Q: What surface of the target does this minibinder cover?

A: The target is a bacterial polymerase nucleotidyl transferase domain-containing protein. The binder's three helices cover a helical face rich in aromatic and aliphatic side chains, along with neighbouring strands and loops. All structures and outcomes here are computed, from an assessment of the predicted interface, and none is measured.

Q: The target sequence is: MGPTQTAIDTQTLAARLKADLRKAFGDRLRGVVLYGSEARHDATPESDIDLLVLLAGPVTLGRDLWTCVDALYPLQLEIGRPIHALPVDATVYEKGEYALYRNARRDGVLV

The starting binder is: GRAEEVAALSPEQRARKSRRMEEIWKEVIIEIREELEAAGGSNDELFEKIVRLIKKGSREAFWSP

A model of the two together, with the target as the first chain:
């Protein structure tokens, strides 16, 4: 859509991610958490974007993953960076069942 | 850049790209389900493997011609 790769600040990126995912998931969306290099503020313009998409359960991985992919593809093209979206059950996330979730709750950026 | 390449696609080329992306993601989902069935549980190592499969698929889908 944009004629070239567009530089985007983190706040604008976070707002766009949330808006696109809200459109796709509606009331199921409970939150979006940035983690990895973007959360640590050491991302480069070439860095992938890692995020957890917190959803009201139950999560159907195949369908919910595809919904994330479909919702975020235009943004990936605009910014020229892959977005790794993982749909996760919000209650499982809050319980910290996996190390990734515990680390994201500690160091991630809720958007 | 990539956005310009995608915008320049004909309707037929766009349809082929979409089908290729769907094929990539279907394979990723199959691999994830196989890992879940084989392991049978919530293990940090299994979970990290699933995350790596998703990231691999995302990069392949994004950078695919």
């Amino acid at each position: 859509m944009g004629p070239t790769q567009t530089a985007i600040d983190t706040q604008t990126l976070a707002a766009r991610l949330k808006a696109d995912l809200r459109k796709a998931f509606g009331d199921r969306l409970r939150g979006v958490v940035l983690y990895g290099s973007e959360a640590r503020h050491d991302a480069t313009p070439e860095s992938d974007i890692d995020l957890l998409v917190l959803l009201a359960g139950p999560v159907t991985l195949g369908r919910d993953l595809w919904t994330c992919v479909d919702a975020l593809y235009p943004l990936q093209l605009e910014i020229g960076r892959p977005i790794h979206a993982l749909p996760v059950d919000a209650t499982v996330y809050e319980k910290g069942e996996y190390a990734l979730y515990r680390n994201a709750r500690r160091d991630g950026v809720l958007v | 850049g990539r956005a310009e390449e995608v915008a320049a696609l004909s309707p037929e080329q766009r349809a082929r790209k979409s089908r290729r992306m769907e094929e990539i993601w279907k394979e990723v989902i199959i691999e994830i389900r196989e890992e879940l069935e084989a392991a049978g549980g919530s293990n940090d190592e299994l979970f990290e493997k699933i995350v790596r499969l998703i990231k691999k698929g995302s990069r392949e889908a994004f950078w695919s011609p």

Each mutant changes the binder and is compared with the parent, the best design so far. What does S18R do?

A: S18, in helix 2, has no steady contact with the target. Predicted affinity rises sharply with arginine, and this mutant becomes the parent. R18 forms a salt bridge with target D70 and lies against target Y73, probably because it has both the reach and the charge that serine lacks.

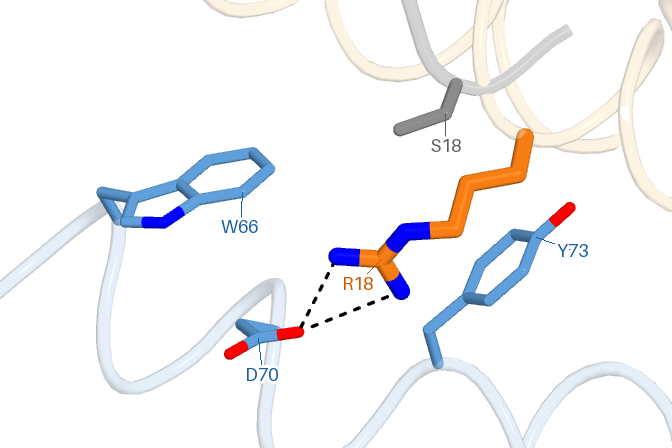
S18R beside target W66, D70 and Y73, with the old side chain gray, the new one orange and target residues blue. These views use one predicted model apiece and draw its polar contacts as dashes; the discussion ignores those that don't recur across predictions.

Q: What about K17Y+R59L?

A: K17 grazes target Y73 and L77, while R59 pairs with target D48. The mutant ranks far worse. Y17 finds no steady partner, and L59 trades the salt bridge for contact with target P82 and H84. Losing the charge pair may matter, but either change could be responsible.

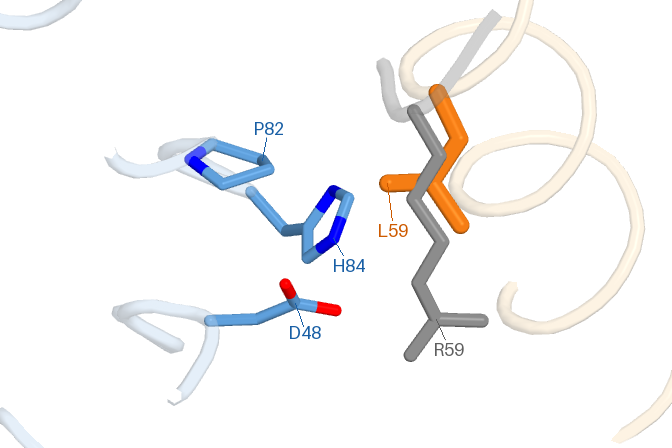
R59L with target D48, P82 and H84.

Q: And V51F, in helix 3?

A: V51 lightly touches target Y35, L86 and L100. Predicted affinity holds about level, so valine stays. F51 rests against target Y35, H84 and L86, but binder F47 loses some packing and binder K55 loses its salt bridge to target D50. The gains and losses may cancel.

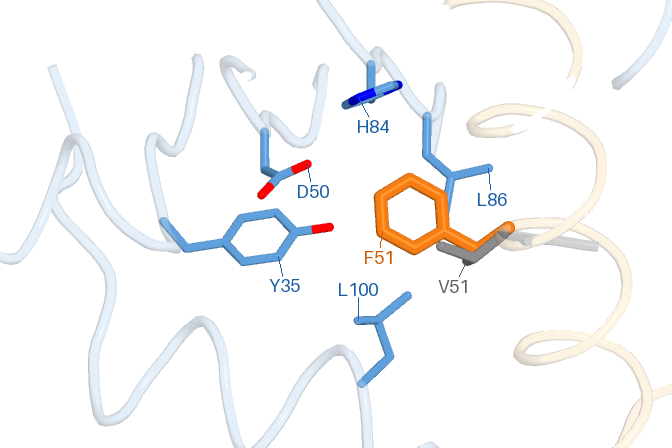
V51F among target Y35, D50, H84, L86 and L100.

Q: How does N43H fare?

A: N43, in the loop before helix 3, brushes target Y98. Predicted affinity falls. Histidine hydrogen-bonds to target E97 and sits against Y98, so the contacts do not explain the decline.

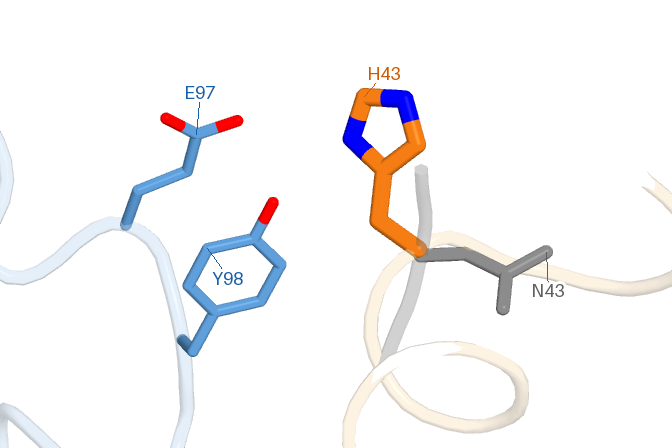
N43H near target E97 and Y98.

Q: What happens with E22D+F47Y?

A: E22 in helix 2 lies on target W66, and F47 in helix 3 meets target L86, Y98, L100 and Y101. The pair ranks about the same and is not kept. D22 preserves the charge and the W66 contact. Y47 gives up L86 and L100 but hydrogen-bonds to Y101, possibly an even trade.

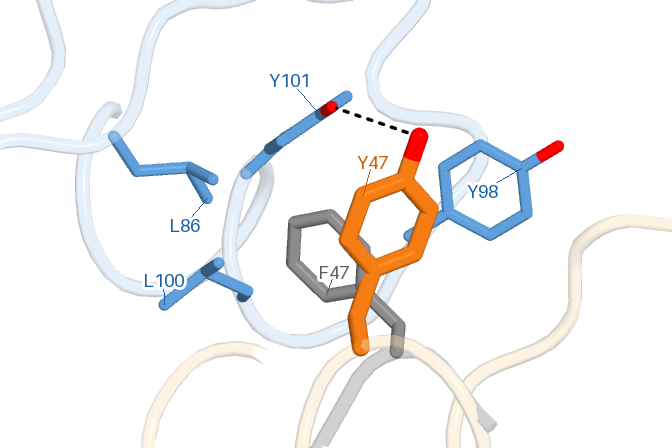
F47Y with target L86, Y98, L100 and Y101.

Q: What does E4A do?

A: E4, in helix 1, only skims target Q5. Predicted affinity is essentially unchanged, and the parent stays. Alanine makes no steady contact, suggesting that this side chain contributes little to the interface.

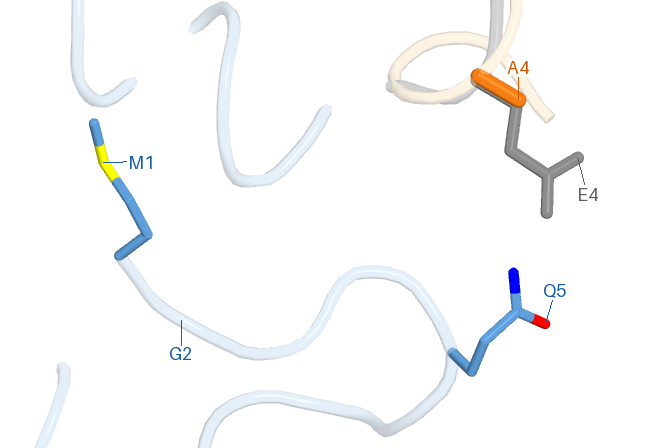
E4A near target M1, G2 and Q5.

Q: And D44W?

A: D44, at the start of helix 3, hydrogen-bonds to the backbone of target A99. The change is expected to reduce affinity greatly. Tryptophan leans on target Y98 but loses that bond, and its bulk apparently cannot replace a small, well-placed acceptor.

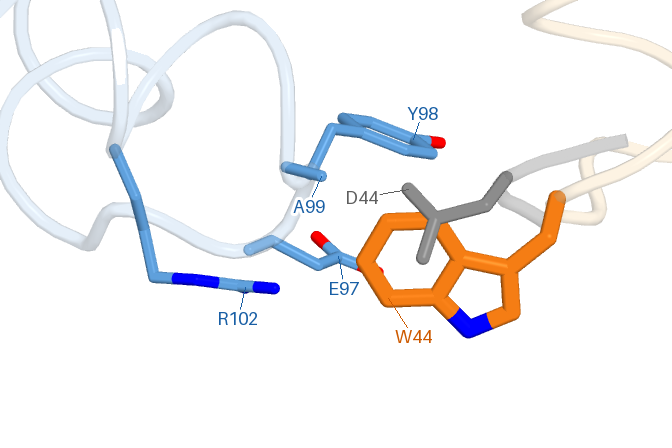
D44W beside target E97, Y98, A99 and R102.

Q: How does R18K+I32M compare?

A: R18 engages target D70 and Y73, and I32, further along helix 2, touches target L61. This mutant comes out far behind in the prediction. Yet K18 keeps both partners, and M32 adds target L65. The contacts do not account for the drop, and neither change can be singled out.

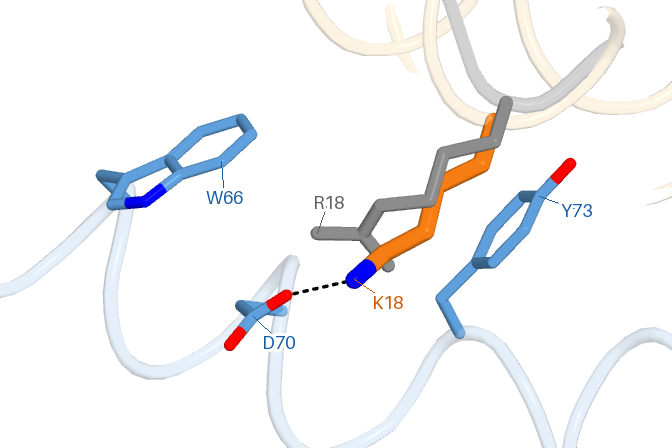
R18K with target W66, D70 and Y73.

Q: What about I50K?

A: I50, in helix 3, sits against target L61. Predicted affinity decreases. Lysine hardly reaches L61, binder I32 loses it too, and binder D44 loses its backbone hydrogen bond. A charged group probably suits this hydrophobic patch poorly.

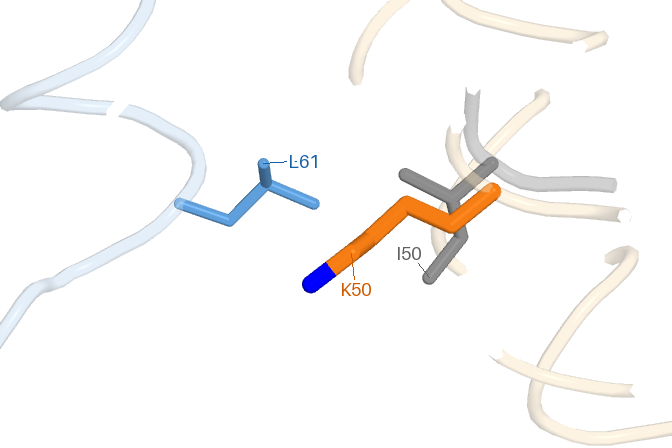
I50K next to target L61.

Q: And K17Q?

A: K17, in helix 2, makes glancing contact with target Y73 and L77. The mutant ranks worse. Glutamine retains only a light touch on Y73. Lysine's length or charge may help here, which would also fit the result for the pair containing K17Y.

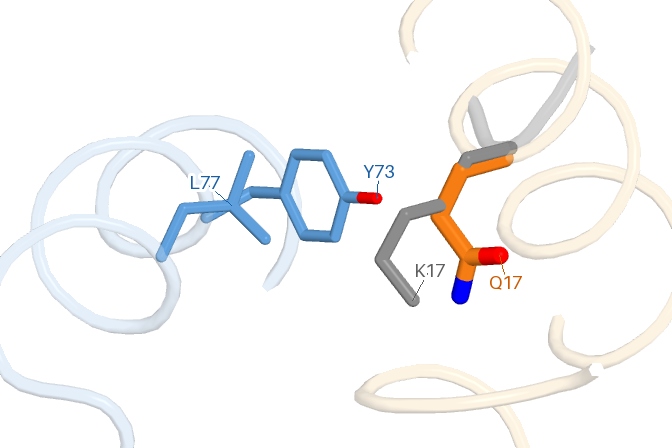
K17Q with target Y73 and L77.

Q: What does E22L do?

A: E22 rests on target W66. With leucine, predicted affinity falls. L22 still meets W66, but binder M21 loses target W66 and Y73, and binder I32 loses target L61. The branched, nonpolar side chain may alter how helix 2 settles.

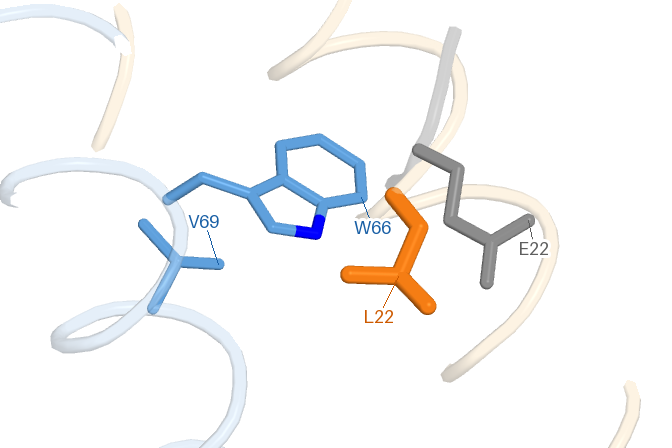
E22L beside target W66 and V69.

Q: How about F47I?

A: F47 contacts target L86, Y98, L100 and Y101. Predicted affinity increases, and F47I joins S18R in the parent. I47 keeps only Y98 and L100, while binder I54 gains target H84 and L86. A smaller hydrophobic residue may let helix 3 seat better than either aromatic ring does.

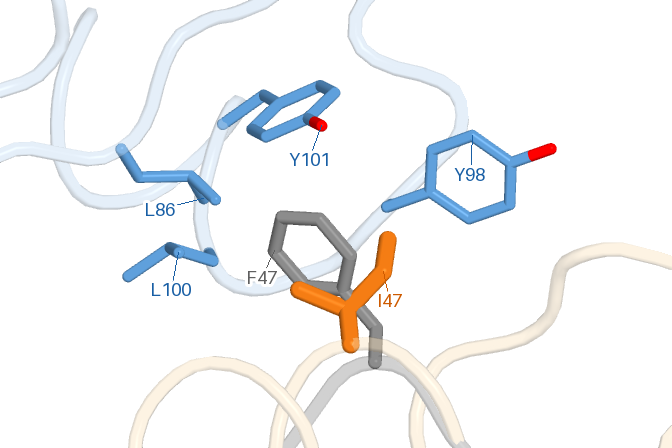
F47I among target L86, Y98, L100 and Y101.

Q: What happens with G1S+V6L?

A: G1 has no steady partner, and V6 in helix 1 touches target L77. The mutant comes out ahead in the prediction, and both changes carry forward. S1 remains free and L6 stays on L77, while binder R2 gains target G80 and binder K17 gains L77. Leucine may fill this edge better, though its effect is not isolated.

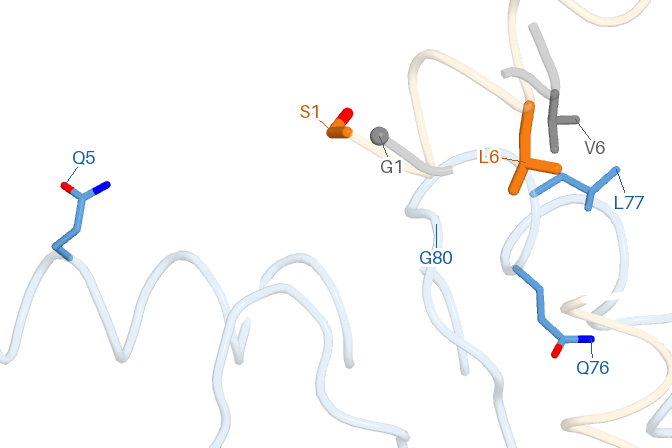
G1S+V6L with target Q5, Q76, L77 and G80.

Q: And F62L?

A: F62, near the end of helix 3, covers target Q76, G80, R81 and P82. The mutant ranks level with the parent, which stays. Leucine keeps those contacts and adds target L77, although binder K55 loses its salt bridge. An aromatic ring seems unnecessary here.

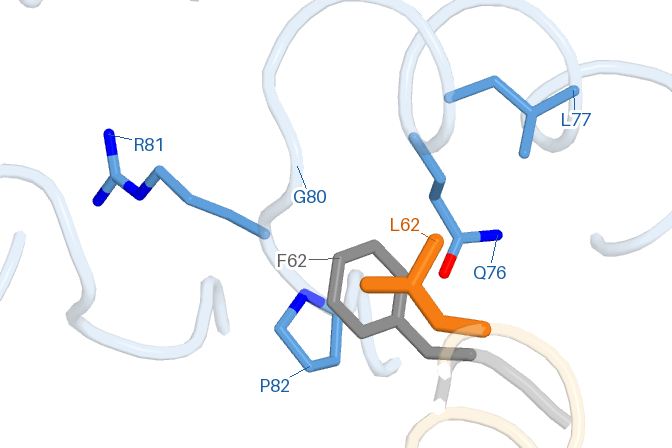
F62L beside target Q76, L77, G80, R81 and P82.

Q: What does S58N do?

A: S58, in helix 3, hydrogen-bonds to target H84 and the backbone of target I83. Predicted affinity hardly moves, so serine remains. Asparagine preserves both bonds and adds one to target Q76. Packing lost by binder K17 and I54 may offset that gain.

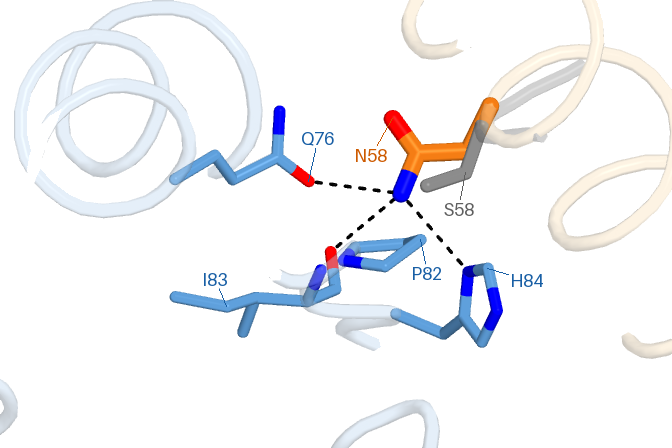
S58N with target Q76, P82, I83 and H84.

Q: How does A3R fare?

A: A3, in helix 1, touches target I79. The prediction shows no clear difference, and alanine stays. Arginine adds a hydrogen bond to the backbone of target E78 and contact with target G80. Binder R2 loses G80, however, so the contacts may simply be redistributed.

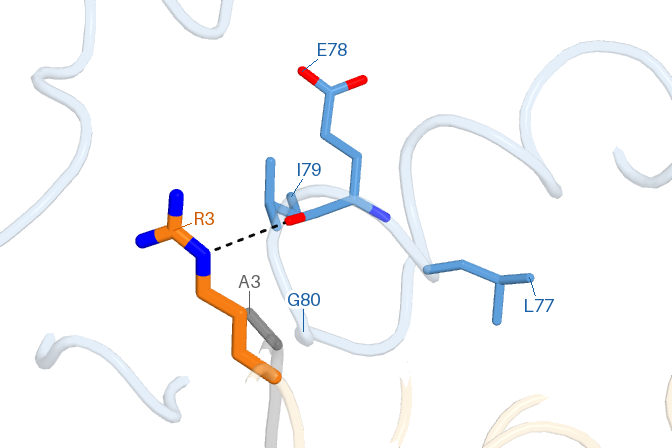
A3R near target L77, E78, I79 and G80.

Q: What about R2K+E22M?

A: R2 lies against target G80, and E22 against target W66. The pair is expected to reduce affinity. K2 only grazes G80. M22 spreads over target W66, V69 and Y73, but binder M21 loses W66, as it does with E22L. A nonpolar residue at 22 may disturb its neighbour, though R2K could also contribute.

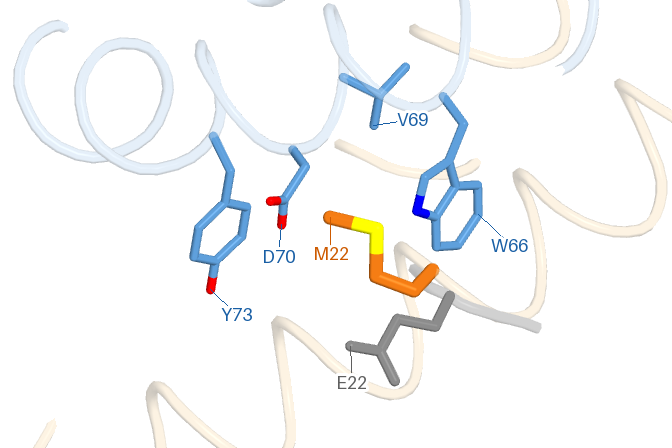
E22M with target W66, V69, D70 and Y73.

Q: And K55R?

A: K55, in helix 3, forms a salt bridge with target D50 and rests on target H84. Predicted affinity stays about the same, and lysine is retained. Arginine makes both contacts too, suggesting that either long, positive side chain serves.

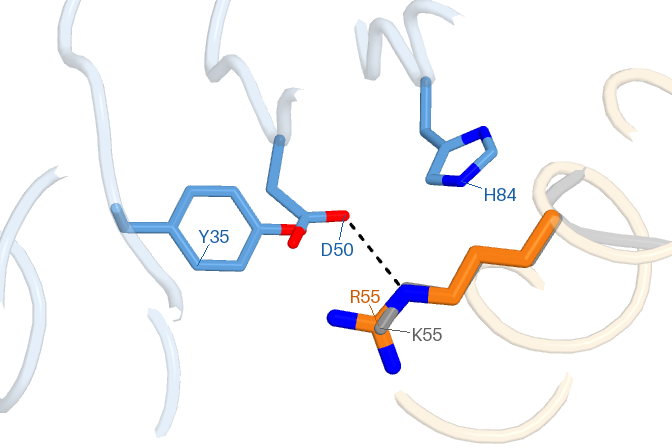
K55R beside target Y35, D50 and H84.

Q: Which design ranks best overall?

A: The one carrying G1S+V6L+S18R+F47I, which ranks far better than the start and has a confidently predicted interface.

Its sequence is: SRAEELAALSPEQRARKRRRMEEIWKEVIIEIREELEAAGGSNDELIEKIVRLIKKGSREAFWSP

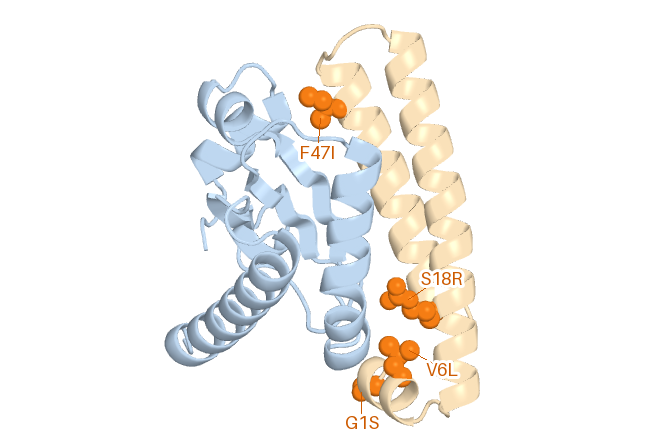
The whole final complex, with the target pale blue, the binder pale orange and side chains that differ from the start as orange spheres.

Q: What does this target want from a binder?

A: The predictions most clearly favor arginine at binder position 18, reaching target D70 and Y73. They also favor isoleucine over phenylalanine at 47, against target Y98 and L100, and a hydrophobic residue at 50, against target L61. Leucine at 6, on target L77, is favored in combination with serine at 1. Binder M21, W25, I29 and I54 supply further hydrophobic packing, though no mutant tests them.

Around that packing, the predictions favor keeping binder D44 bonded to the target backbone, lysine at 17 and an acidic residue at 22. The best design also pairs binder K55 and R59 with target D50 and D48. There is room for arginine at 55, asparagine at 58 and leucine at 62.

The predictions argue against tryptophan at 44, histidine at 43, lysine at 50, glutamine at 17 and nonpolar residues at 22, as well as the pairs K17Y+R59L and R18K+I32M. Extra contacts alone do not reliably raise predicted affinity, especially when neighbouring residues lose theirs.